Designing a minibinder against a VapC family toxin

The target was a type II toxin-antitoxin system VapC family toxin from a Chlorobiales bacterium.

Target sequence: MMLLDTNIFLEILLQQSKEALAKTFINSQKKGSLFLSNYSLDSIGLKLYWTKKMNLLDQFGYDLKAAEISLLTLGTDDLSTLASDLQKWKLDFDDAYQYTLAKKHGLDLVSFDTDFDKTDLKRIEPQ

Starting binder sequence: QEEEEEEEDEEAREARIDKLRDKIMNDYFFLRRVRAQGDSPAAREIIILLRANIARHVKELEALL

Folding the sequences together gives this model.
């Protein structure tokens, strides 16, 4: 059970240099074993909006459904833990959100971002 | 050689600018959502930390522009 960081889907949707690695990784996983945060969903939506690529939003939704990727969110009861984790690990806010969510649900994190390696979270990098 | 190095430095600078813009945009968006969820001690702490994070990234962005 793994949480996908935002950069995994940005590589795919924006056809960046690691697109093939991200696609191959997701396609090799058991359906229903992958999660995405609502933070990542909103971040991707905002990126597509600001770069005038909203036509890719339907493709993003199709990809999530096809891989049976479930959405997870932090609730109001999680905010004090988020604040503590942000200060403890000195993470940027977006990274702290993913960390707190992954720890809450006992998930490993799939990410190209090595900043998580300073934490006690297991990071999986698509190869 | 020196031109190639300057091109790589400029590409790195532009990539960092783009990343900072994304981080600032996402932080402002989340700030609005936290405020809409109502007032609580935890929400106030997150707002303070978000504002500090935004200020740090804005200062870095200004130095790169």
């Amino acid at each position: 059970m793994m949480l996908l960081d935002t950069n995994i889907f940005l590589e795919i949707l924006l056809q960046q240099s690691k697109e093939a690695l991200a696609k191959t990784f997701i396609n090799s996983q058991k359906k229903g074993s992958l999660f995405l945060s609502n933070y990542s969903l909103d971040s991707i939506g905002l990126k597509l909006y600001w770069t005038k690529k909203m036509n890719l939003l339907d493709q993003f939704g199709y990809d999530l459904k096809a891989a049976e990727i479930s959405l997870l969110t932090l609730g109001t009861d999680d905010l004090s833990t988020l604040a503590s984790d942000l200060q403890k690990w000195k993470l940027d806010f977006d990274d702290a959100y993913q960390y707190t969510l992954a720890k809450k649900h006992g998930l490993d994190l799939v990410s190209f971002d090595t900043d998580f390696d300073k934490t006690d979270l297991k990071r999986i990098e698509p190869q | 050689q020196e031109e190639e190095e300057e091109e790589e430095d400029e590409e790195a600078r532009e990539a960092r600018i783009d990343k900072l813009r994304d981080k600032i945009m996402n932080d402002y968006f989340f700030l609005r959502r936290v405020r809409a969820q109502g007032d609580s001690p935890a929400a106030r702490e997150i707002i303070i930390l978000l504002r500090a994070n935004i200020a740090r990234h804005v200062k870095e962005l200004e130095a790169l522009l």

Every structure and binding outcome described here was computed, and none was measured.

The N26G substitution rendered the binder less potent in prediction than the starting design, which was the first incumbent, or best design so far. N26, in the binder's first helix, had rested against the target's S43. With glycine there, the complex could not be modelled reliably. Glycine has no side chain and tends to loosen a helix, and either property may have contributed.

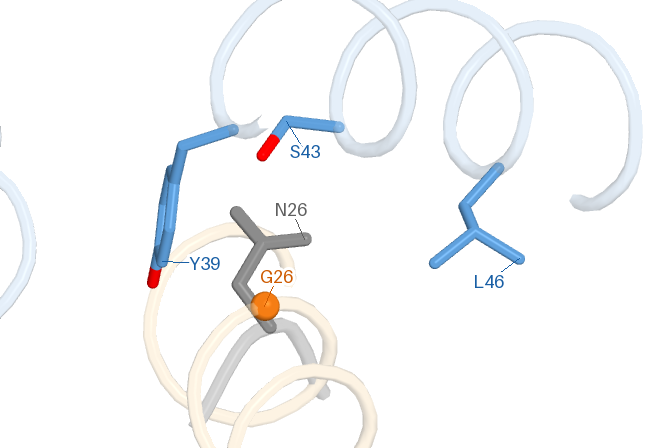
N26G near the target's Y39, S43 and L46, with the old side chain in gray, the new residue in orange and target residues in blue. In every panel, a dashed line is a polar contact in that particular model; some don't hold up in repeat predictions, and the text doesn't count them.

The predicted outcome of N26G together with A43S and H57Q was a gain in binding. G26 only grazed the target's Y39, S43 and L46, while the neighboring binder residue D27 gained hydrogen bonds to Y39, and binder K23 settled against target D94. In the second helix, position 43 still just brushed target L79, Q57 had less contact with target D92 than the histidine had, and binder A42 lost its packing against L79. Since N26G alone had done harm, the benefit evidently depended on one or both of its companions. This variant became the incumbent.

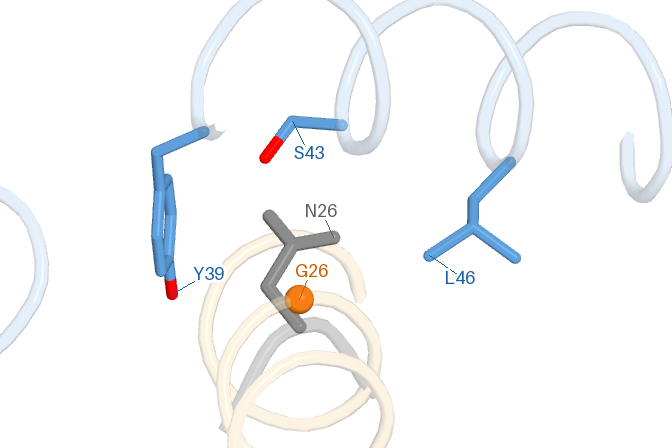
N26G with the target's Y39, S43 and L46.

In the variant combining D27T, F30A and N53E, predicted recognition of the target was much poorer. Binder F30 had lain against the target's aromatic Y39, F93 and Y97, with D27 hydrogen-bonding to Y39 and both D27 and N53 touching F93. No dependable model of the new complex emerged. Alanine would leave those rings without a large partner, but the simultaneous changes prevent blaming it alone.

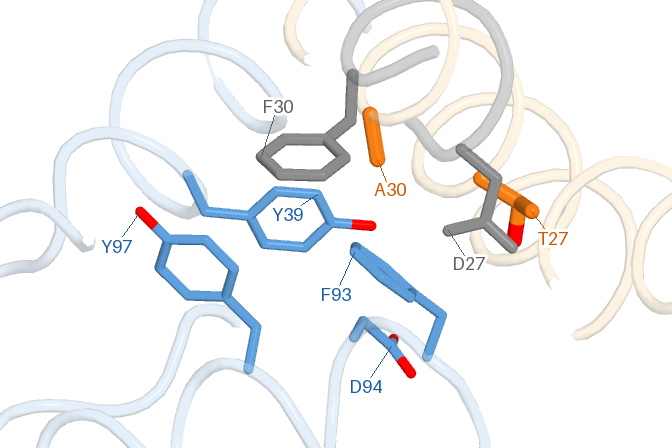
F30A and D27T with the target's Y39, F93, D94 and Y97.

Following L50R, the modelled complex showed severely impaired binding. L50, in the binder's second helix, had packed against target F93, and the arginine variant had no trustworthy docked position. A long, charged side chain was probably hard to accommodate where leucine had covered a hydrophobic ring, since burying a charge means stripping away its water.

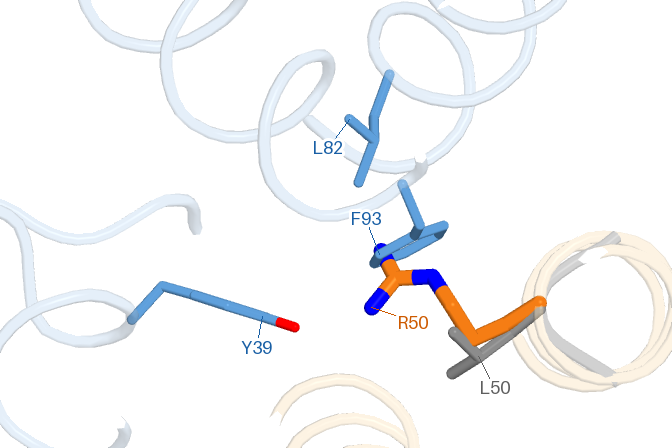
L50R, overlaid on the earlier design's pose, with the target's Y39, L82 and F93.

Predicted affinity after F30I, I46V and L49H, with the incumbent as reference, fell sharply. Besides F30's aromatic contacts, these substitutions affected binder I46, which sat against target L79, L82, A83 and F93, and binder L49, which met A83, L86 and Q87. The variant's placement was uncertain. Removing a ring, shortening an aliphatic side chain and introducing a polar one could each have weakened the hydrophobic fit.

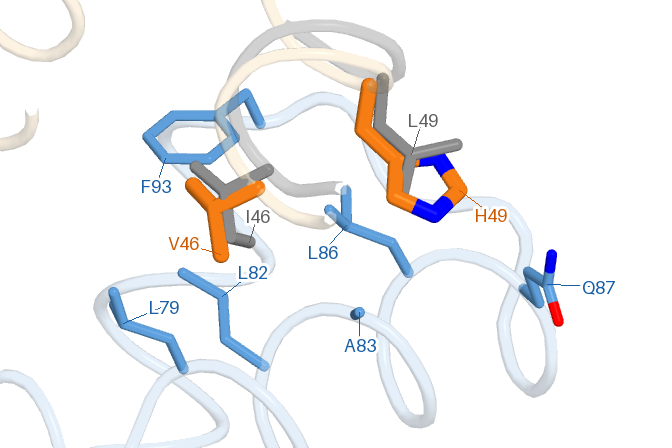
I46V and L49H with the target's L79, L82, A83, L86, Q87 and F93.

Together, D27N, F30L and N53F rendered the binder far less potent in the prediction, and its binding position was unresolved. The original residues had all touched target F93, and D27 and F30 had also engaged Y39. Leucine kept position 30 hydrophobic but lacked a flat ring, while phenylalanine added bulk at 53. Either might have disturbed the fit, as might the change at 27.

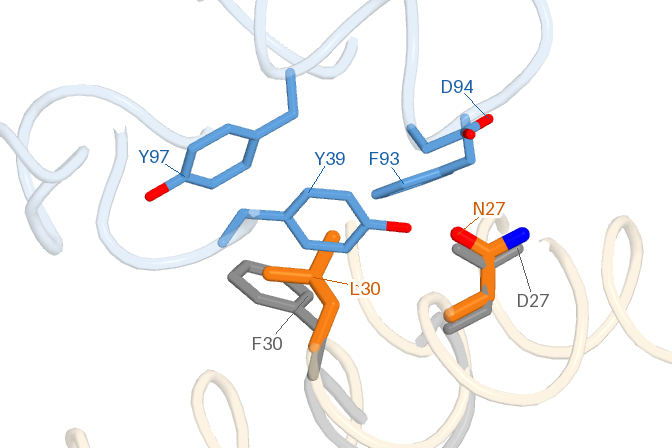
F30L and D27N with the target's Y39, F93, D94 and Y97.

The computed outcome of R56H was a large loss of binding. R56, in the binder's second helix, had formed a salt bridge with target D92, and no reliable complex was obtained after the substitution. Histidine is shorter and mostly uncharged at neutral pH, so it probably could not offer this acidic loop residue the same attraction.

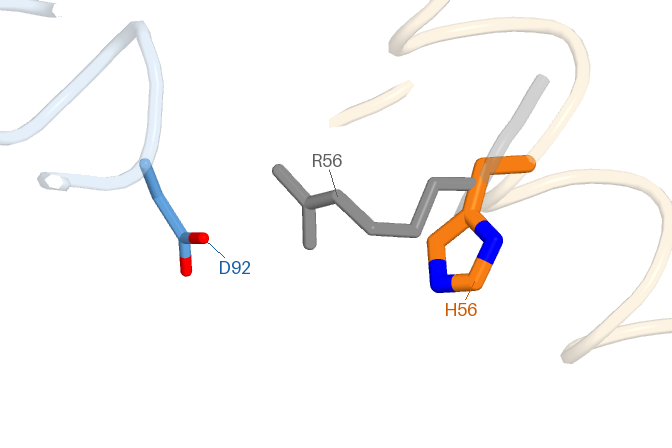
R56H with the target's D92.

In the I46E variant, modelled recognition of the target was far poorer. The binder's isoleucine had occupied the nonpolar patch formed by target L79, L82, A83 and F93. With glutamate, the prediction did not settle on a convincing arrangement, probably because the patch offered a carboxylate nothing to replace its contacts with water.

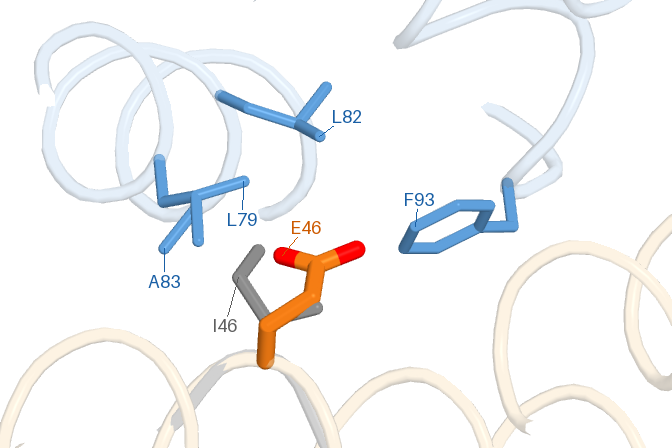
I46E, overlaid on the earlier design's pose, with the target's L79, L82, A83 and F93.

Following L49S, the complex showed greatly impaired predicted binding and could not be modelled with confidence. Binder L49 had stretched across A83, L86 and Q87 on a target helix. Serine is small and polar, and would likely have left much of that surface uncovered.

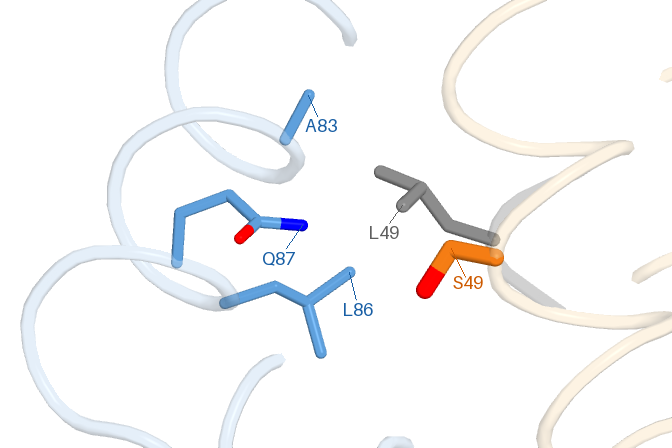
L49S with the target's A83, L86 and Q87.

Relative to the incumbent, expected affinity after D22Y dropped steeply. D22, in the binder's first helix, had both lain against target K47 and formed a salt bridge with it. Tyrosine removed the complementary charge and added a bulky ring, either of which could explain why no credible binding arrangement remained.

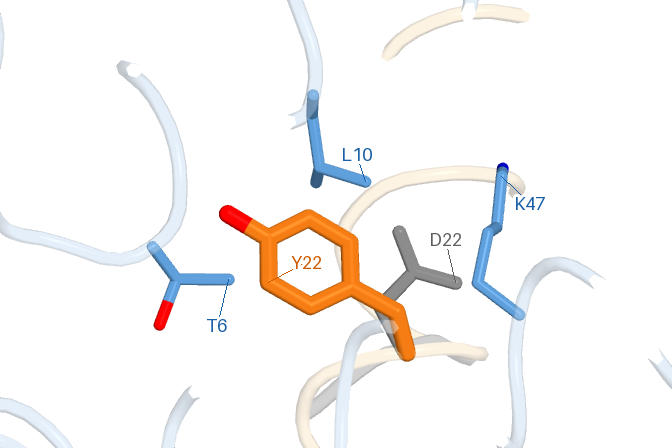
D22Y with the target's T6, L10 and K47.

The combination of F30E, R33H and S43H rendered the binder much less potent in the model, with no well-defined position on the target. It put a charge where F30 had met the target's aromatic cluster and replaced the arginine that had paired with target D42. Binder S43 had only skimmed L79, so the other substitutions were the likelier causes, although none was tested alone.

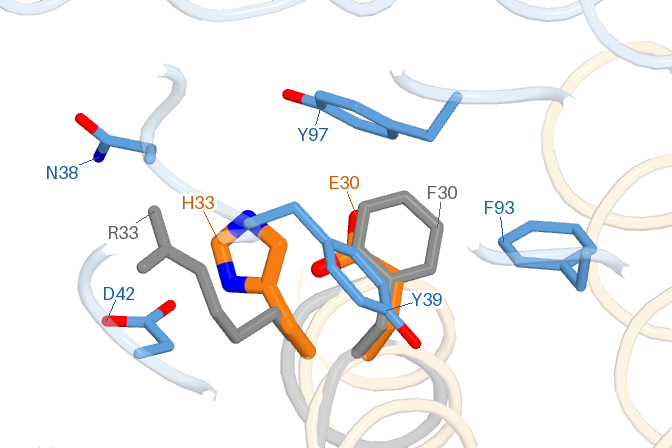
F30E and R33H, overlaid on the earlier design's pose, with the target's N38, Y39, D42, F93 and Y97.

The outcome of N53D was a predicted gain in binding. Binder N53 had touched target F93. The similarly sized aspartate kept that contact, added one with D92 and hydrogen-bonded to the backbone of F93. Elsewhere, the backbone of binder G26 gained a hydrogen bond to target Y39, while D27 lost its contact with F93. A carboxylate is a good acceptor for a backbone NH, and the new bonding apparently outweighed the repulsion from nearby D92. N53D was carried forward in the new incumbent.

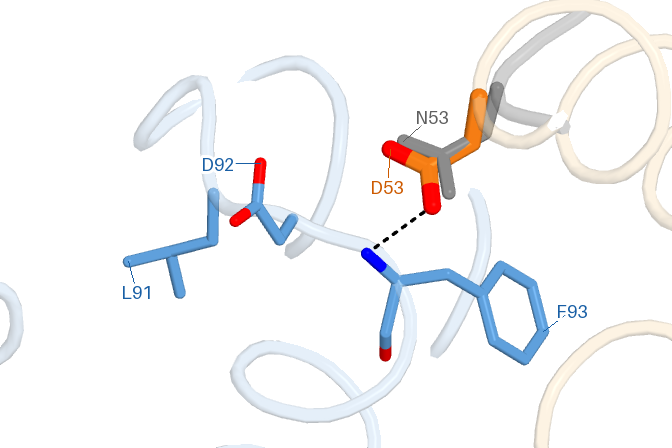
N53D with the target's L91, D92 and F93.

In the D53Y variant, computed recognition of the target was much poorer. Tyrosine lay against target L86 and D92 and hydrogen-bonded to the backbone of L91, but gave up aspartate's packing and backbone bond with F93. Removing the like-charge pairing with D92 was therefore not enough, which suggests that the short side chain's particular fit at F93 mattered more.

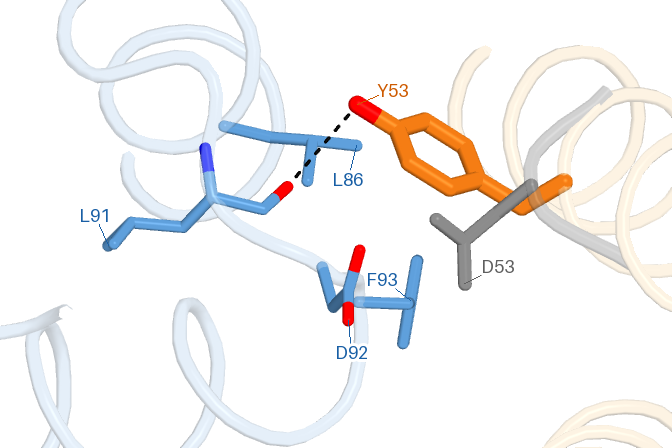
D53Y with the target's L86, L91, D92 and F93.

Following D18E, F29M and L49V, the predicted complex showed heavily impaired binding. Binder E18 preserved the salt bridge to target K47, and M29 met D42 and L46 as phenylalanine had. V49 kept target L86 but no longer reached A83 or Q87, while binder D27 regained contact with F93. The shorter reach at 49 was the most visible deficit and agreed with L49S, though the other substitutions may have contributed.

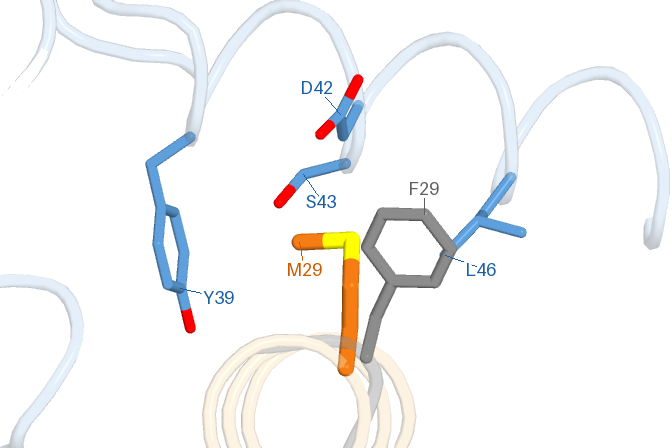
F29M with the target's Y39, D42, S43 and L46.

Against the incumbent, modelled affinity after A42P decreased. In the incumbent, A42, near the start of the binder's second helix, sat against target L79 and S80, whereas proline made only glancing contact with them. Its rigid ring may have altered how this end of the helix approached the target.

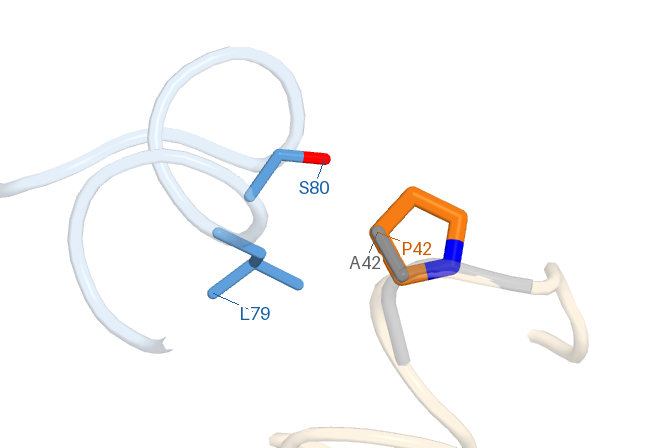
A42P with the target's L79 and S80.

M25R rendered the binder neither more nor less potent in prediction, and the incumbent was kept. Methionine, in the binder's first helix, had contacted target L46 and W50, and arginine retained only W50. Arginine can lay its long side chain along a tryptophan ring while keeping its charge near water, which may explain the tolerance.

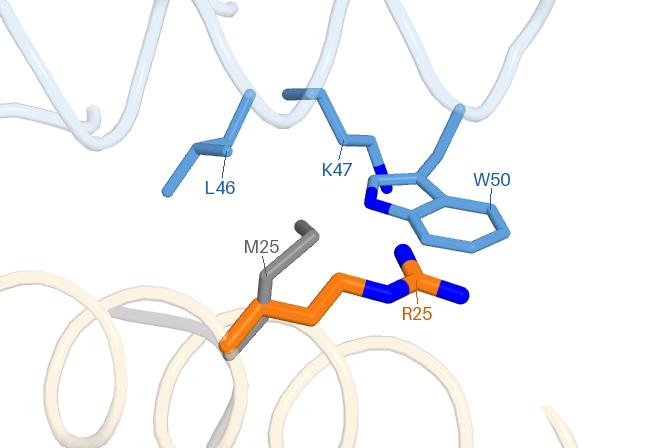
M25R with the target's L46, K47 and W50.

The predicted outcome of D53K was a large loss of binding, with no reliable model of the complex. On charge alone, lysine might have suited target D92. However, its long side chain cannot accept a hydrogen bond from the F93 backbone as aspartate could. As with tyrosine, size and bonding geometry seemed to count for more than relieving repulsion.

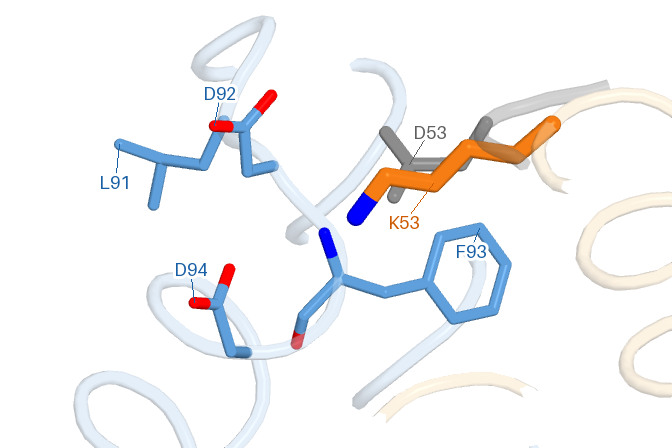
D53K with the target's L91, D92, F93 and D94.

In the D27G variant, predicted recognition of the target was much better. Binder D27 had hydrogen-bonded to target Y39, whereas glycine made only faint contact with it, so the contacts did not explain the gain. Removing the aspartate may have eased crowding or spared a charge from burial near target F93 and D94. Threonine and asparagine had also removed that charge, but only alongside other substitutions that could have masked a benefit. This variant became the incumbent.

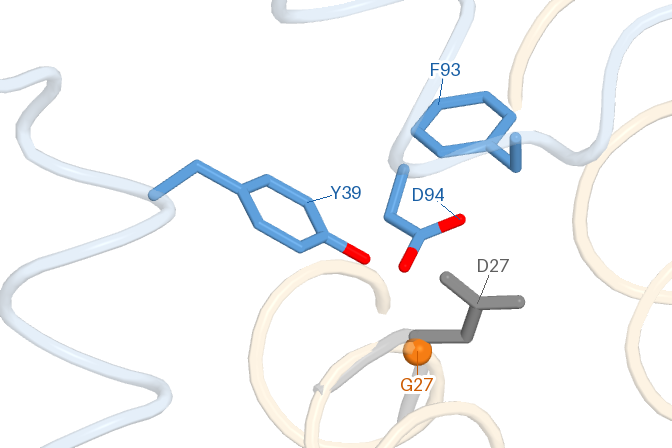
D27G with the target's Y39, F93 and D94.

Following K23N, the complex showed impaired binding in the model. K23, in the binder's first helix, had formed salt bridges with target D92, D94 and D95, while the shorter, neutral asparagine scarcely reached D92 and D94. Binder R56 picked up a salt bridge to D92, which it lacked in the incumbent, and binder E45 lost a hydrogen bond to target Q87. The acidic cluster appeared to prefer a positive charge at 23.

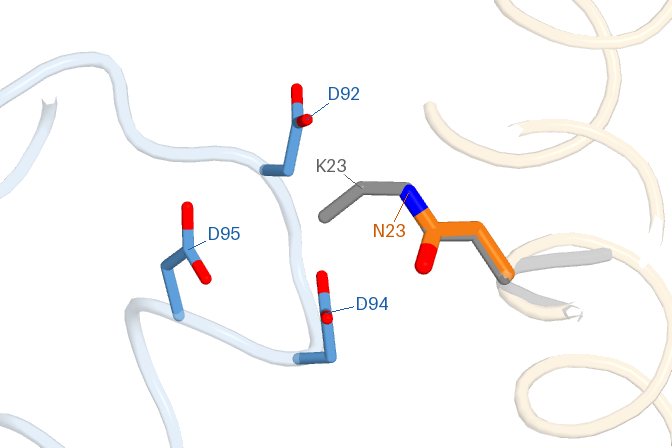
K23N with the target's D92, D94 and D95.

The best design overall carried N26G, D27G, A43S, N53D and H57Q. It was predicted to bind far better than the starting design, and its interface was modelled with confidence.

Final binder sequence: QEEEEEEEDEEAREARIDKLRDKIMGGYFFLRRVRAQGDSPASREIIILLRADIARQVKELEALL

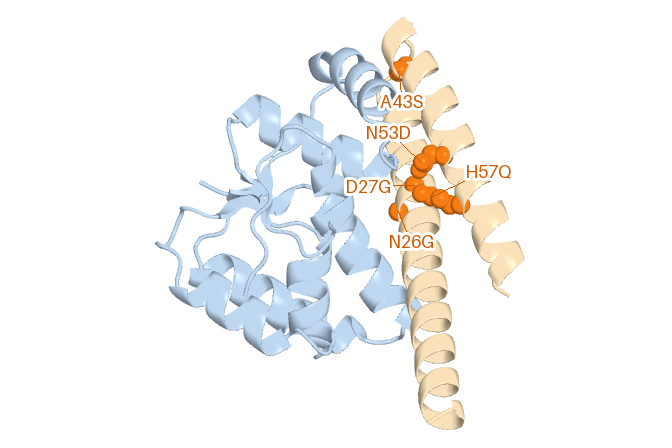
The whole final complex, with the target in pale blue, the binder in pale orange and the side chains that differ from the start as orange spheres.

For this target, the predictions favored a hydrophobic center: binder I46, L49 and L50 covering the target's L79, L82, A83, L86 and F93, and F30 against Y39, F93 and Y97, although F30 was only ever changed in combination. Around that center they favored complementary charges, with binder D22 facing target K47 and K23 facing D92, D94 and D95. Binder D18, K19 and R33 also paired with target K47, D113 and D42, respectively, but were not tested individually. Arginine was preferred to histidine at 56, even though its salt bridge was absent from the final model.

The predictions also favored aspartate at binder position 53, bonded to the target's F93 backbone, glycine at 27 and alanine over proline at 42. Glycine at 26 was supported only in company with S43 and Q57, and position 25 accepted either methionine or arginine. They argued against charged or small polar side chains in the hydrophobic center, long or bulky ones at 53, and removing the charges at 22 and 23.